# Mutating a nanobody against an Oligella urethralis DUF551 protein

The nanobody covered a loop-rich face of a DUF551 domain-containing protein from Oligella urethralis. One loop offered a proline and a tryptophan, another carried neighboring histidines and a phenylalanine, and short stretches of strand and several aspartates completed the surface.

Target sequence: MNIRKLEDFSKEELIELIKQEREACAQLVPISVDERLPEAMGERNPWSDDVIVYTESGDCHVGCFVGGDWIDHHGFDIENPTHWLPIPEIES

Starting nanobody: QVQLQESGGGLVQAGGSLRLSCAKSGRTGSIIAAGWFRQAPGKEREFVAAIAGYRGSTNYADSVKGRFTILRDKGMNTAYLQMNSLEPEDTAVYYCAAKVSNPRSPLTDDFWGQGTQVTVSS

A model of the two together, with the target as the first chain:
């Protein structure tokens, strides 16, 4: 097994490794609706994938973003969303 | 398994009207959101219209606002696209998509139709 020392990495390699770690950690942190909204899944859906939605009341829902609105998995409006989190896929 | 059945396409003269239907099969689940896309020859697929939630909020592409109306029945089993004042530029294959509630999952299921041809002659 060949283990590279930290000083053997280029500056560009180290920056890329840090970005990869931040991206992985960001998947565990809810995203503010004021920062970024979920995008539509693929070219065939006018709505986002199902996500976890957090509200001002402290409730948590499974829902999606459609055309400026948030609806839960039953079709009811989600009031006062603040954050959302992608639902992680579990590798089989 | 749930399937979507599209109907209502065809040939129409410019200025005419058509109504497309997108009907869900099966007894379980409700269409909690539905949409239409279209693809003209040599062009990329583009969004046309969507309806979402029990409230029935609607969204339209700028190119169809004021001419097209998306509707859903109260039973939430069928979506419709009413197309008025049709122009030759509306000629395309129209595809429906539906987000359907799933009584066995906190997640929804997405379904797509096979497409229906709309041709608008000048």
């Amino acid at each position: 097994m060949n283990i590279r020392k930290l000083e053997d990495f280029s500056k560009e390699e180290l920056i890329e490794l840090i970005k990869q770690e931040r991206e992985a950690c960001a998947q565990l942190v809810p995203i503010s609706v004021d920062e970024r909204l979920p995008e539509a899944m693929g070219e065939r859906n006018p709505w986002s994938d199902d996500v976890i939605v957090y509200t001002e009341s402290g409730d948590c829902h499974v829902g999606c973003f459609v055309g400026g609105d948030w609806i839960d998995h039953h079709g009811f409006d989600i009031e006062n969303p603040t954050h959302w989190l992608p639902i992680p896929e579990i590798e089989s | 398994q749930v399937q979507l059945q599209e109907s209502g396409g065809g040939l129409v003269q410019a200025g005419g009207s058509l109504r497309l239907s997108c009907a869900k099969s099966g007894r379980t689940g409700s269409i909690i959101a539905a949409g239409w896309f279209r693809q003209a020859p040599g062009k990329e697929r583009e969004f046309v219209a969507a309806i979402a939630g029990y409230r029935g909020s609607t969204n339209y592409a700028d190119s169809v606002k004021g001419r097209f109306t998306i509707l859903r029945d109260k039973g939430m089993n069928t979506a419709y696209l009413q197309m008025n004042s049709l122009e030759p530029e509306d000629t395309a294959v129209y595809y429906c998509a539906a987000k359907v509630s799933n009584p066995r999952s906190p997640l929804t299921d997405d379904f797509w139709g096979q497409g229906t041809q709309v041709t608008v002659s000048s």

All structures and outcomes here were computed by prediction, and none was measured. Residues are numbered sequentially along each chain, without an antibody scheme. Each variant was made from the best design so far, the incumbent, and compared with it.

## T58S

Binder Thr58, in CDR2, had no consistent contact with the target. Judged against the incumbent, T58S conferred essentially no change in predicted binding and was not kept. Serine found no steady partner either, so the lost methyl group probably mattered little.

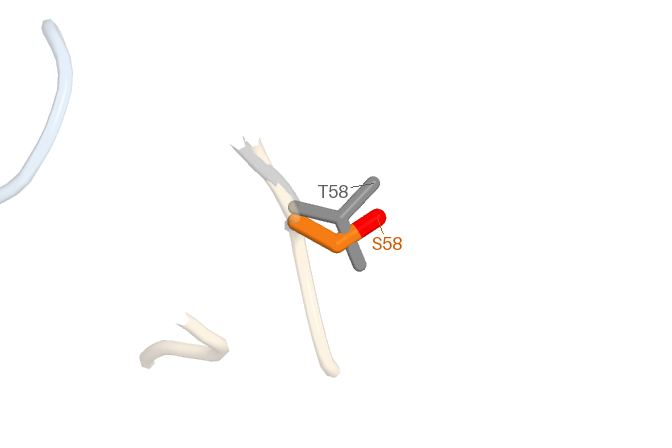
T58S, with the old side chain gray and the new one orange; target residues, blue in close-ups, are too distant to appear here. Throughout, dashed lines are the polar contacts of just the one model drawn; some don't hold up in repeat predictions, and the text doesn't count them.

## A52P+R55K+L107P+T108A

In CDR2, Ala52 rested on target Val66, and Arg55 formed salt bridges with target Asp69 and Asp77. In CDR3, Leu107 lay against target Asp50, while Thr108 hydrogen-bonded to that aspartate and touched target His73.

Predicted binding deteriorated sharply, and the incumbent stayed. The variant could not be placed reliably on the target. The prolines may have distorted both loops, but no single mutation could be blamed.

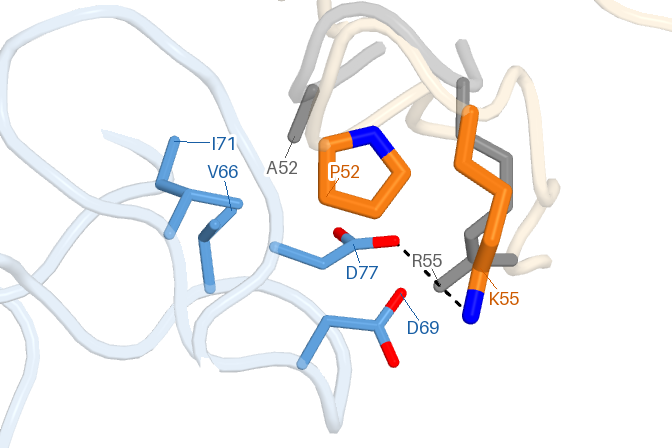
A52P and R55K with target Val66, Asp69, Ile71 and Asp77.

## T108P

Binder Thr108 used both backbone and side chain to hydrogen-bond with target Asp50, and leaned on target His73. In the T108P variant, the modelled association was weaker than in the incumbent, which was retained.

Proline still touched His73 but, having neither an amide hydrogen nor a hydroxyl, lost the Asp50 bonds. New hydrogen bonds elsewhere, including one from the binder's Pro106 backbone to His73, apparently did not compensate in this setting.

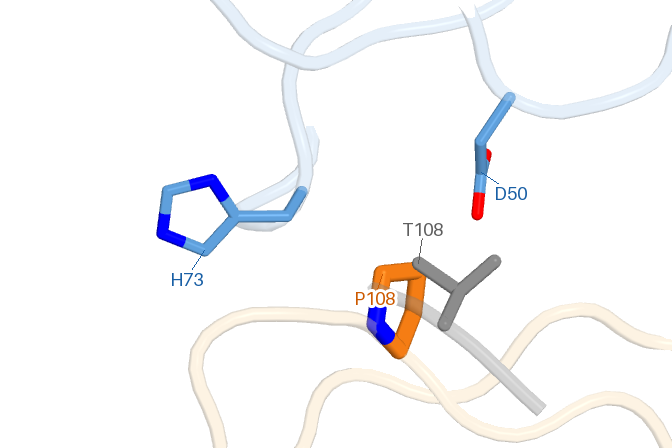
T108P with target Asp50 and His73.

## I32Y+Y54M+P106K+D110W

Ile32, in CDR1, lay across target His73, His74 and Gly75. Binder Tyr54 paired backbones with Gly75 and touched target Phe76. In CDR3, Pro106 grazed target Val62 and His73, and Asp110 hydrogen-bonded to target Asn45 and Trp47.

With these mutations, binding was expected to be far poorer, and they were discarded. No dependable arrangement of the complex emerged. Bulky aromatics at binder positions 32 and 110 might have crowded the interface, though neither was tested alone.

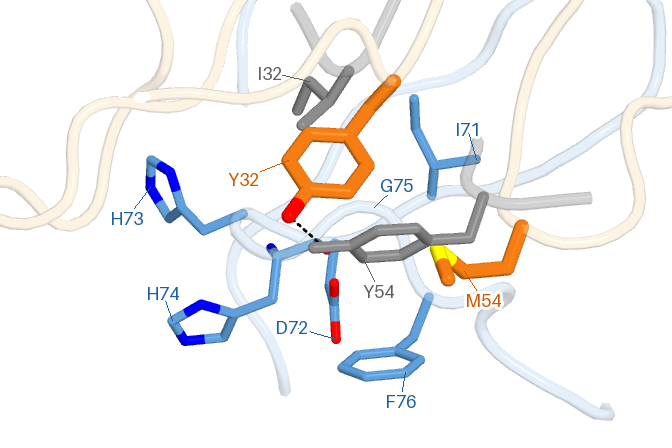
I32Y and Y54M beside the target stretch from Ile71 to Phe76.

## D110S

Binder Asp110 sat against target Trp47, hydrogen-bonding to it and to target Asn45. The D110S variant was predicted to engage the target about as strongly as the incumbent did, and was not adopted.

Serine kept the Trp47 hydrogen bond, but both it and binder Trp112 were left without one to Asn45. A small polar group seemed sufficient here, even without a charge.

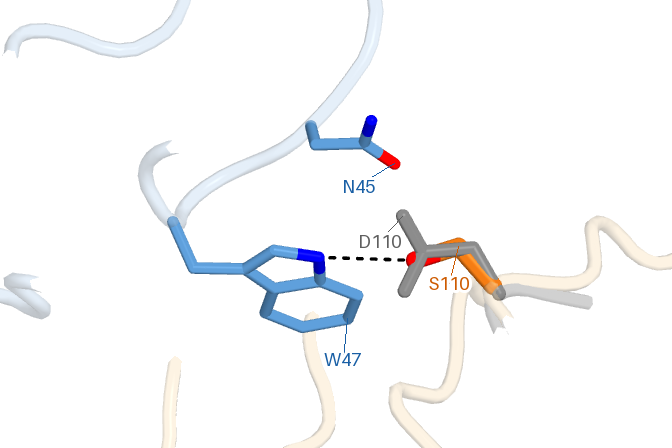
D110S with target Asn45 and Trp47.

## K99L

Lys99, in CDR3, lay against target Trp47 and Cys64 and formed a salt bridge with target Asp50. Relative to the incumbent, K99L greatly diminished computed binding and was rejected.

Without a trustworthy model of the complex, the reason could only be inferred. Lysine offers a flexible hydrocarbon stem that can lie along an indole ring, plus a charged tip. Branched, neutral leucine probably replaced neither well.

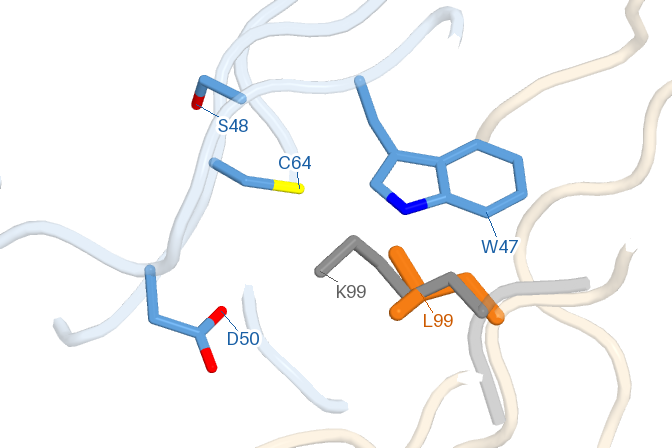
K99L with target Trp47, Ser48, Asp50 and Cys64.

## Y54R

Tyr54, in CDR2, made a main-chain hydrogen bond with target Gly75 and rested on target Phe76. With Y54R, predicted binding improved, and this variant became the incumbent.

Arginine preserved those contacts, settled against Gly75 and added a hydrogen bond to the backbone of target His74. Its long, hydrogen-donating side chain likely suited a loop with accessible carbonyls. It formed no salt bridge.

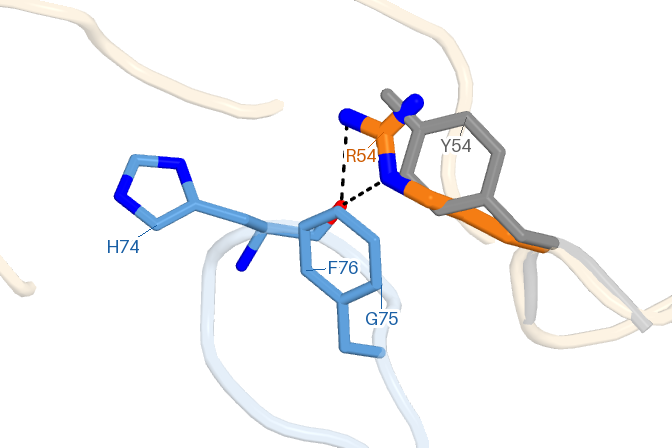
Y54R with target His74, Gly75 and Phe76.

## A34P+A50I+R54K+L107E

Binder Ala34 brushed target Trp47, and binder Ala50 sat on target Pro46. The binder's Arg54 held the target loop from His74 to Phe76, and its Leu107 touched target Asp50.

In this variant the computed association was far weaker, so the Y54R incumbent stood. The binding geometry was too uncertain to interpret. Glutamate beside Asp50 could have been repelled, and proline or isoleucine could have fitted badly where alanine had been, but these effects were not separable.

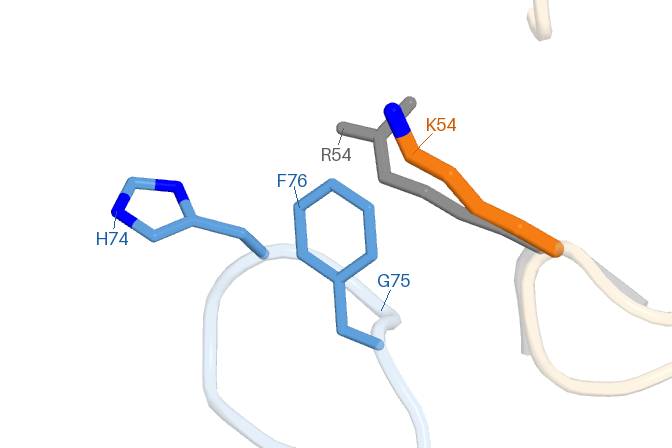
R54K, laid onto the earlier design's pose, with target His74, Gly75 and Phe76.

## R55L+N59S+L107N+T108P

Binder Arg55 paired with target Asp69 and Asp77, and binder Asn59 lightly touched target Gly67. In CDR3, Leu107 and Thr108 both met target Asp50, the threonine also reaching target His73. Once these mutations were made, binding was expected to be much poorer, and the set was dropped.

Binder Leu55 still touched Asp77, and Ser59 lay on Gly67, while Asn107 and Pro108 engaged His73. However, the salt bridges from position 55 vanished, as did that between binder Lys99 and Asp50. Losing so much charge pairing plausibly hurt, though the contribution of each mutation was unknown.

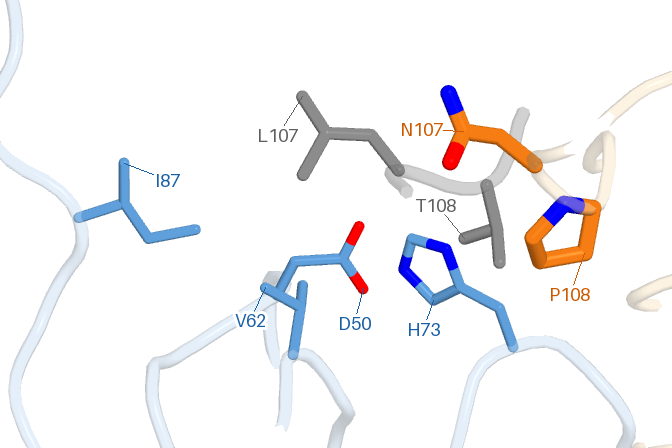
T108P and L107N with target Asp50, Val62, His73 and Ile87.

## G35L

Gly35, in CDR1, only skimmed target Trp47. The G35L variant engaged the target less strongly than the incumbent in the prediction, and was set aside.

Leucine reached target Asn45, Pro46 and Trp47, but the binder's framework Phe37 lost its hold on target Arg44, Asn45 and Pro46. The added bulk seemed to displace existing packing, suggesting that glycine had been leaving useful room for this loop.

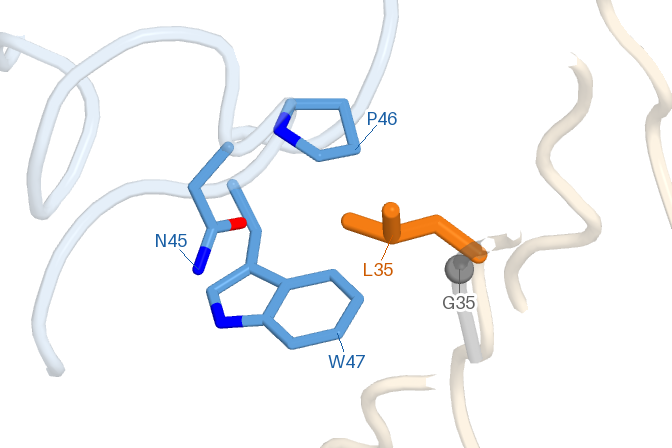
G35L with target Asn45, Pro46 and Trp47.

## R104Y

Arg104, in CDR3, had no regular partner on the target. Against the incumbent, R104Y made no appreciable difference to modelled binding and was not kept. Tyrosine also stayed unengaged, which probably explained why trading a charge for a ring mattered so little.

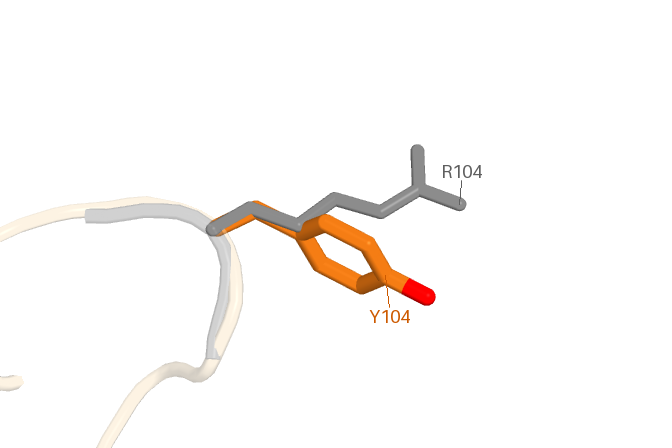
R104Y, with no target residue near enough to draw.

## L107I

Binder Leu107 rested against target Asp50. With L107I, predicted binding held steady, and the incumbent remained.

Isoleucine made only glancing contact with target Asp50, Val62 and Ile87. Meanwhile binder Pro106 settled onto target His73, and binder Trp112 gained a hydrogen bond to the backbone of target Arg44. Small losses and gains may have cancelled.

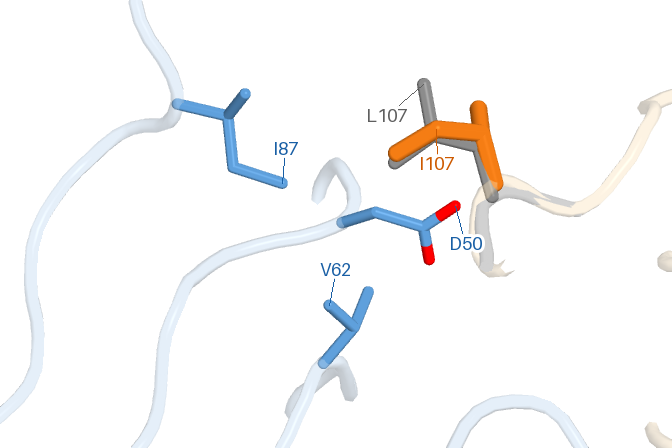
L107I with target Asp50, Val62 and Ile87.

## S57R

Ser57, in CDR2, hydrogen-bonded to target Asp69. In the S57R variant, the computed association was about as strong as in the incumbent, so serine stayed.

Binder Arg57 formed a salt bridge with Asp69, but binder Arg55 lost its own. The aspartate had apparently just exchanged partners, with no net benefit.

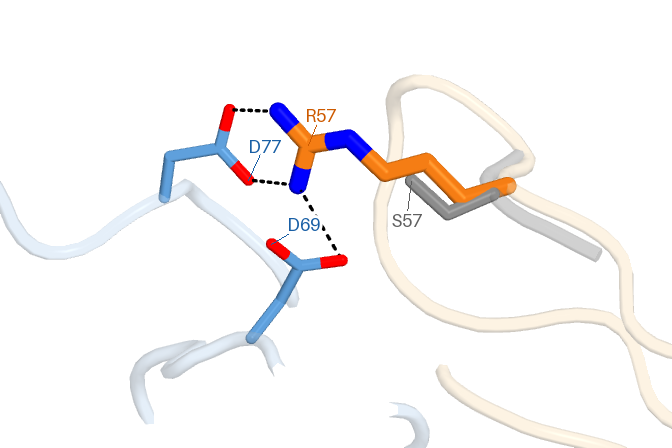
S57R with target Asp69 and Asp77.

## S105N

Ser105, in CDR3, lay at the fringe of target His73. With asparagine there, binding was expected to be comparable, and the mutation was not carried forward. The new side chain remained just as peripheral, and although binder Pro106 gained contact with His73, this seemed to add little.

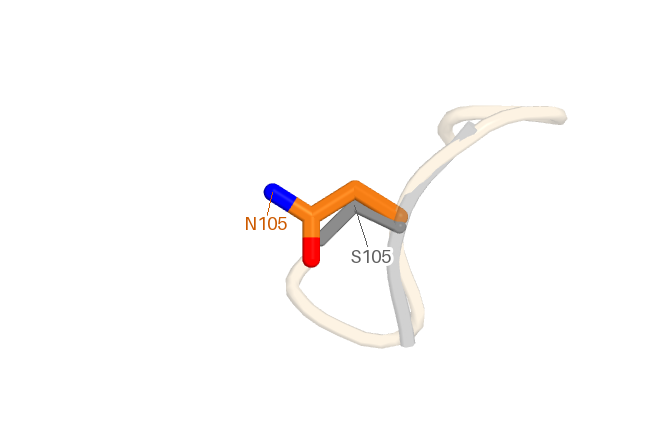
S105N, with no target residue within drawing range.

## I32M+A97T+K99S+P106G

Binder Ile32 covered target His73 through Gly75. In CDR3, Ala97 and Lys99 both touched target Trp47, the lysine also meeting target Cys64 and Asp50, while Pro106 rested on target Val62.

This variant was predicted to engage the target far less strongly than the incumbent, and was rejected. Its placement was unreliable. Removing Lys99 was a reasonable suspect given K99L, but the other mutations could also have contributed.

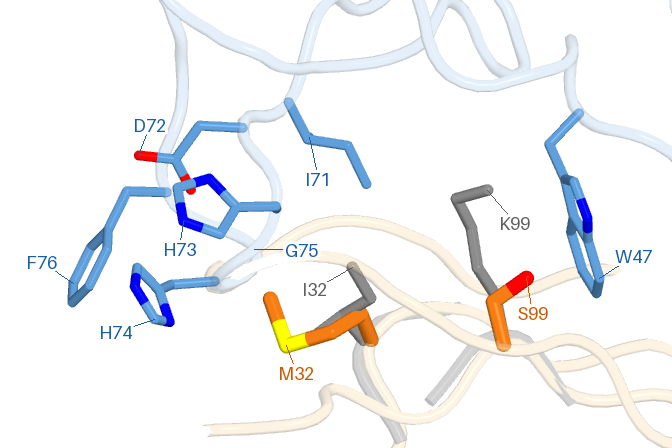
I32M and K99S, laid onto the earlier design's pose, with target Trp47 and Ile71 through Phe76.

## G53T+T58S+L107I+T108P

In CDR2, Gly53 grazed target Ile71 and Gly75, and Thr58 had no stable contact. In CDR3, Leu107 lay on target Asp50, while Thr108 hydrogen-bonded to it and touched target His73. Judged against the incumbent, the combination improved predicted binding, and all four mutations joined Y54R in the new incumbent.

The nanobody shifted on the target. Its Ser58 paired backbones with target Gly67, its Ile107 and Pro108 both lay against His73, and its Thr53 had no steady partner. Binder Ala33 reached target Val66, and framework Phe37 and Phe47 met target Met41. In exchange, Phe37 left target Arg44 and Asn45, and binder Ile32 left His73.

Individually, T58S and L107I had been neutral, T108P had been harmful in the starting design, and G53T was untested. The shifted pose may have made the Asp50 hydrogen bonds dispensable by supplying new hydrophobic packing, but only the whole set could be credited.

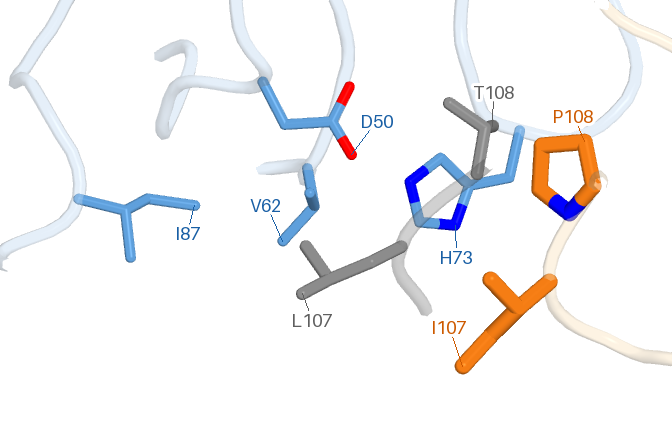
T108P and L107I with target Asp50, Val62, His73 and Ile87.

## S30I

Ser30, in CDR1, made no persistent contact with the target. With S30I, modelled binding was essentially unchanged, and the incumbent stayed. Isoleucine likewise found no partner, so its extra hydrophobic surface presumably went unused.

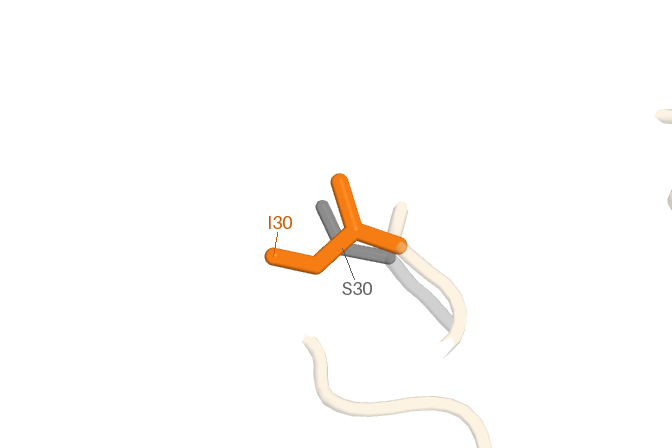
S30I, with no target residue close enough to show.

## The resulting design

The best design overall was G53T+Y54R+T58S+L107I+T108P. It was predicted to bind far better than the starting nanobody, although confidence in its modelled interface was only moderate.

Final nanobody: QVQLQESGGGLVQAGGSLRLSCAKSGRTGSIIAAGWFRQAPGKEREFVAAIATRRGSSNYADSVKGRFTILRDKGMNTAYLQMNSLEPEDTAVYYCAAKVSNPRSPIPDDFWGQGTQVTVSS

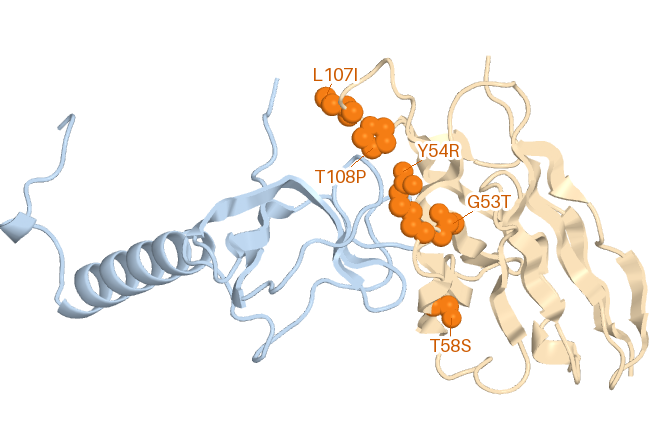
The whole final complex, with the target pale blue, the binder pale orange and side chains that differ from the start as orange spheres.

## What this target wants from a binder

Around target Pro46 and Trp47, the predictions favored small binder residues: Ala33, Gly35, Ala50 and Ala97. Larger framework residues, Phe37, Arg45, Phe47 and Trp112, held the target loop from Met41 to Pro46. Binder Lys99 looked worth preserving, since every variant lacking it fared far worse. In the final model it still lay on Trp47 without the salt bridge to target Asp50, so its shape may have mattered as well as its charge. At binder position 110, either aspartate or serine served as a small hydrogen-bonding residue.

In CDR2, the predictions favored arginine at position 54, against the target loop from His74 to Phe76, the only gain traced to a single mutation. Binder Ile32 supplied nonpolar packing on the same loop, and binder Arg55 paired with target Asp77. Binder positions 57 to 59 hydrogen-bonded to the backbone of target Gly67, with Ser57 also reaching target Asp69. In CDR3, nonpolar Ile107 and Pro108 suited target His73, but were favored only within the combination that shifted the pose.

The predictions argued against leucine-sized bulk at binder position 35, replacing Lys99, or introducing T108P alone. They also suggested caution about giving up bonds to the target's aspartates without compensating packing. A second arginine competing for Asp69 brought no predicted gain, nor did the single mutations at peripheral binder positions 30, 104 and 105.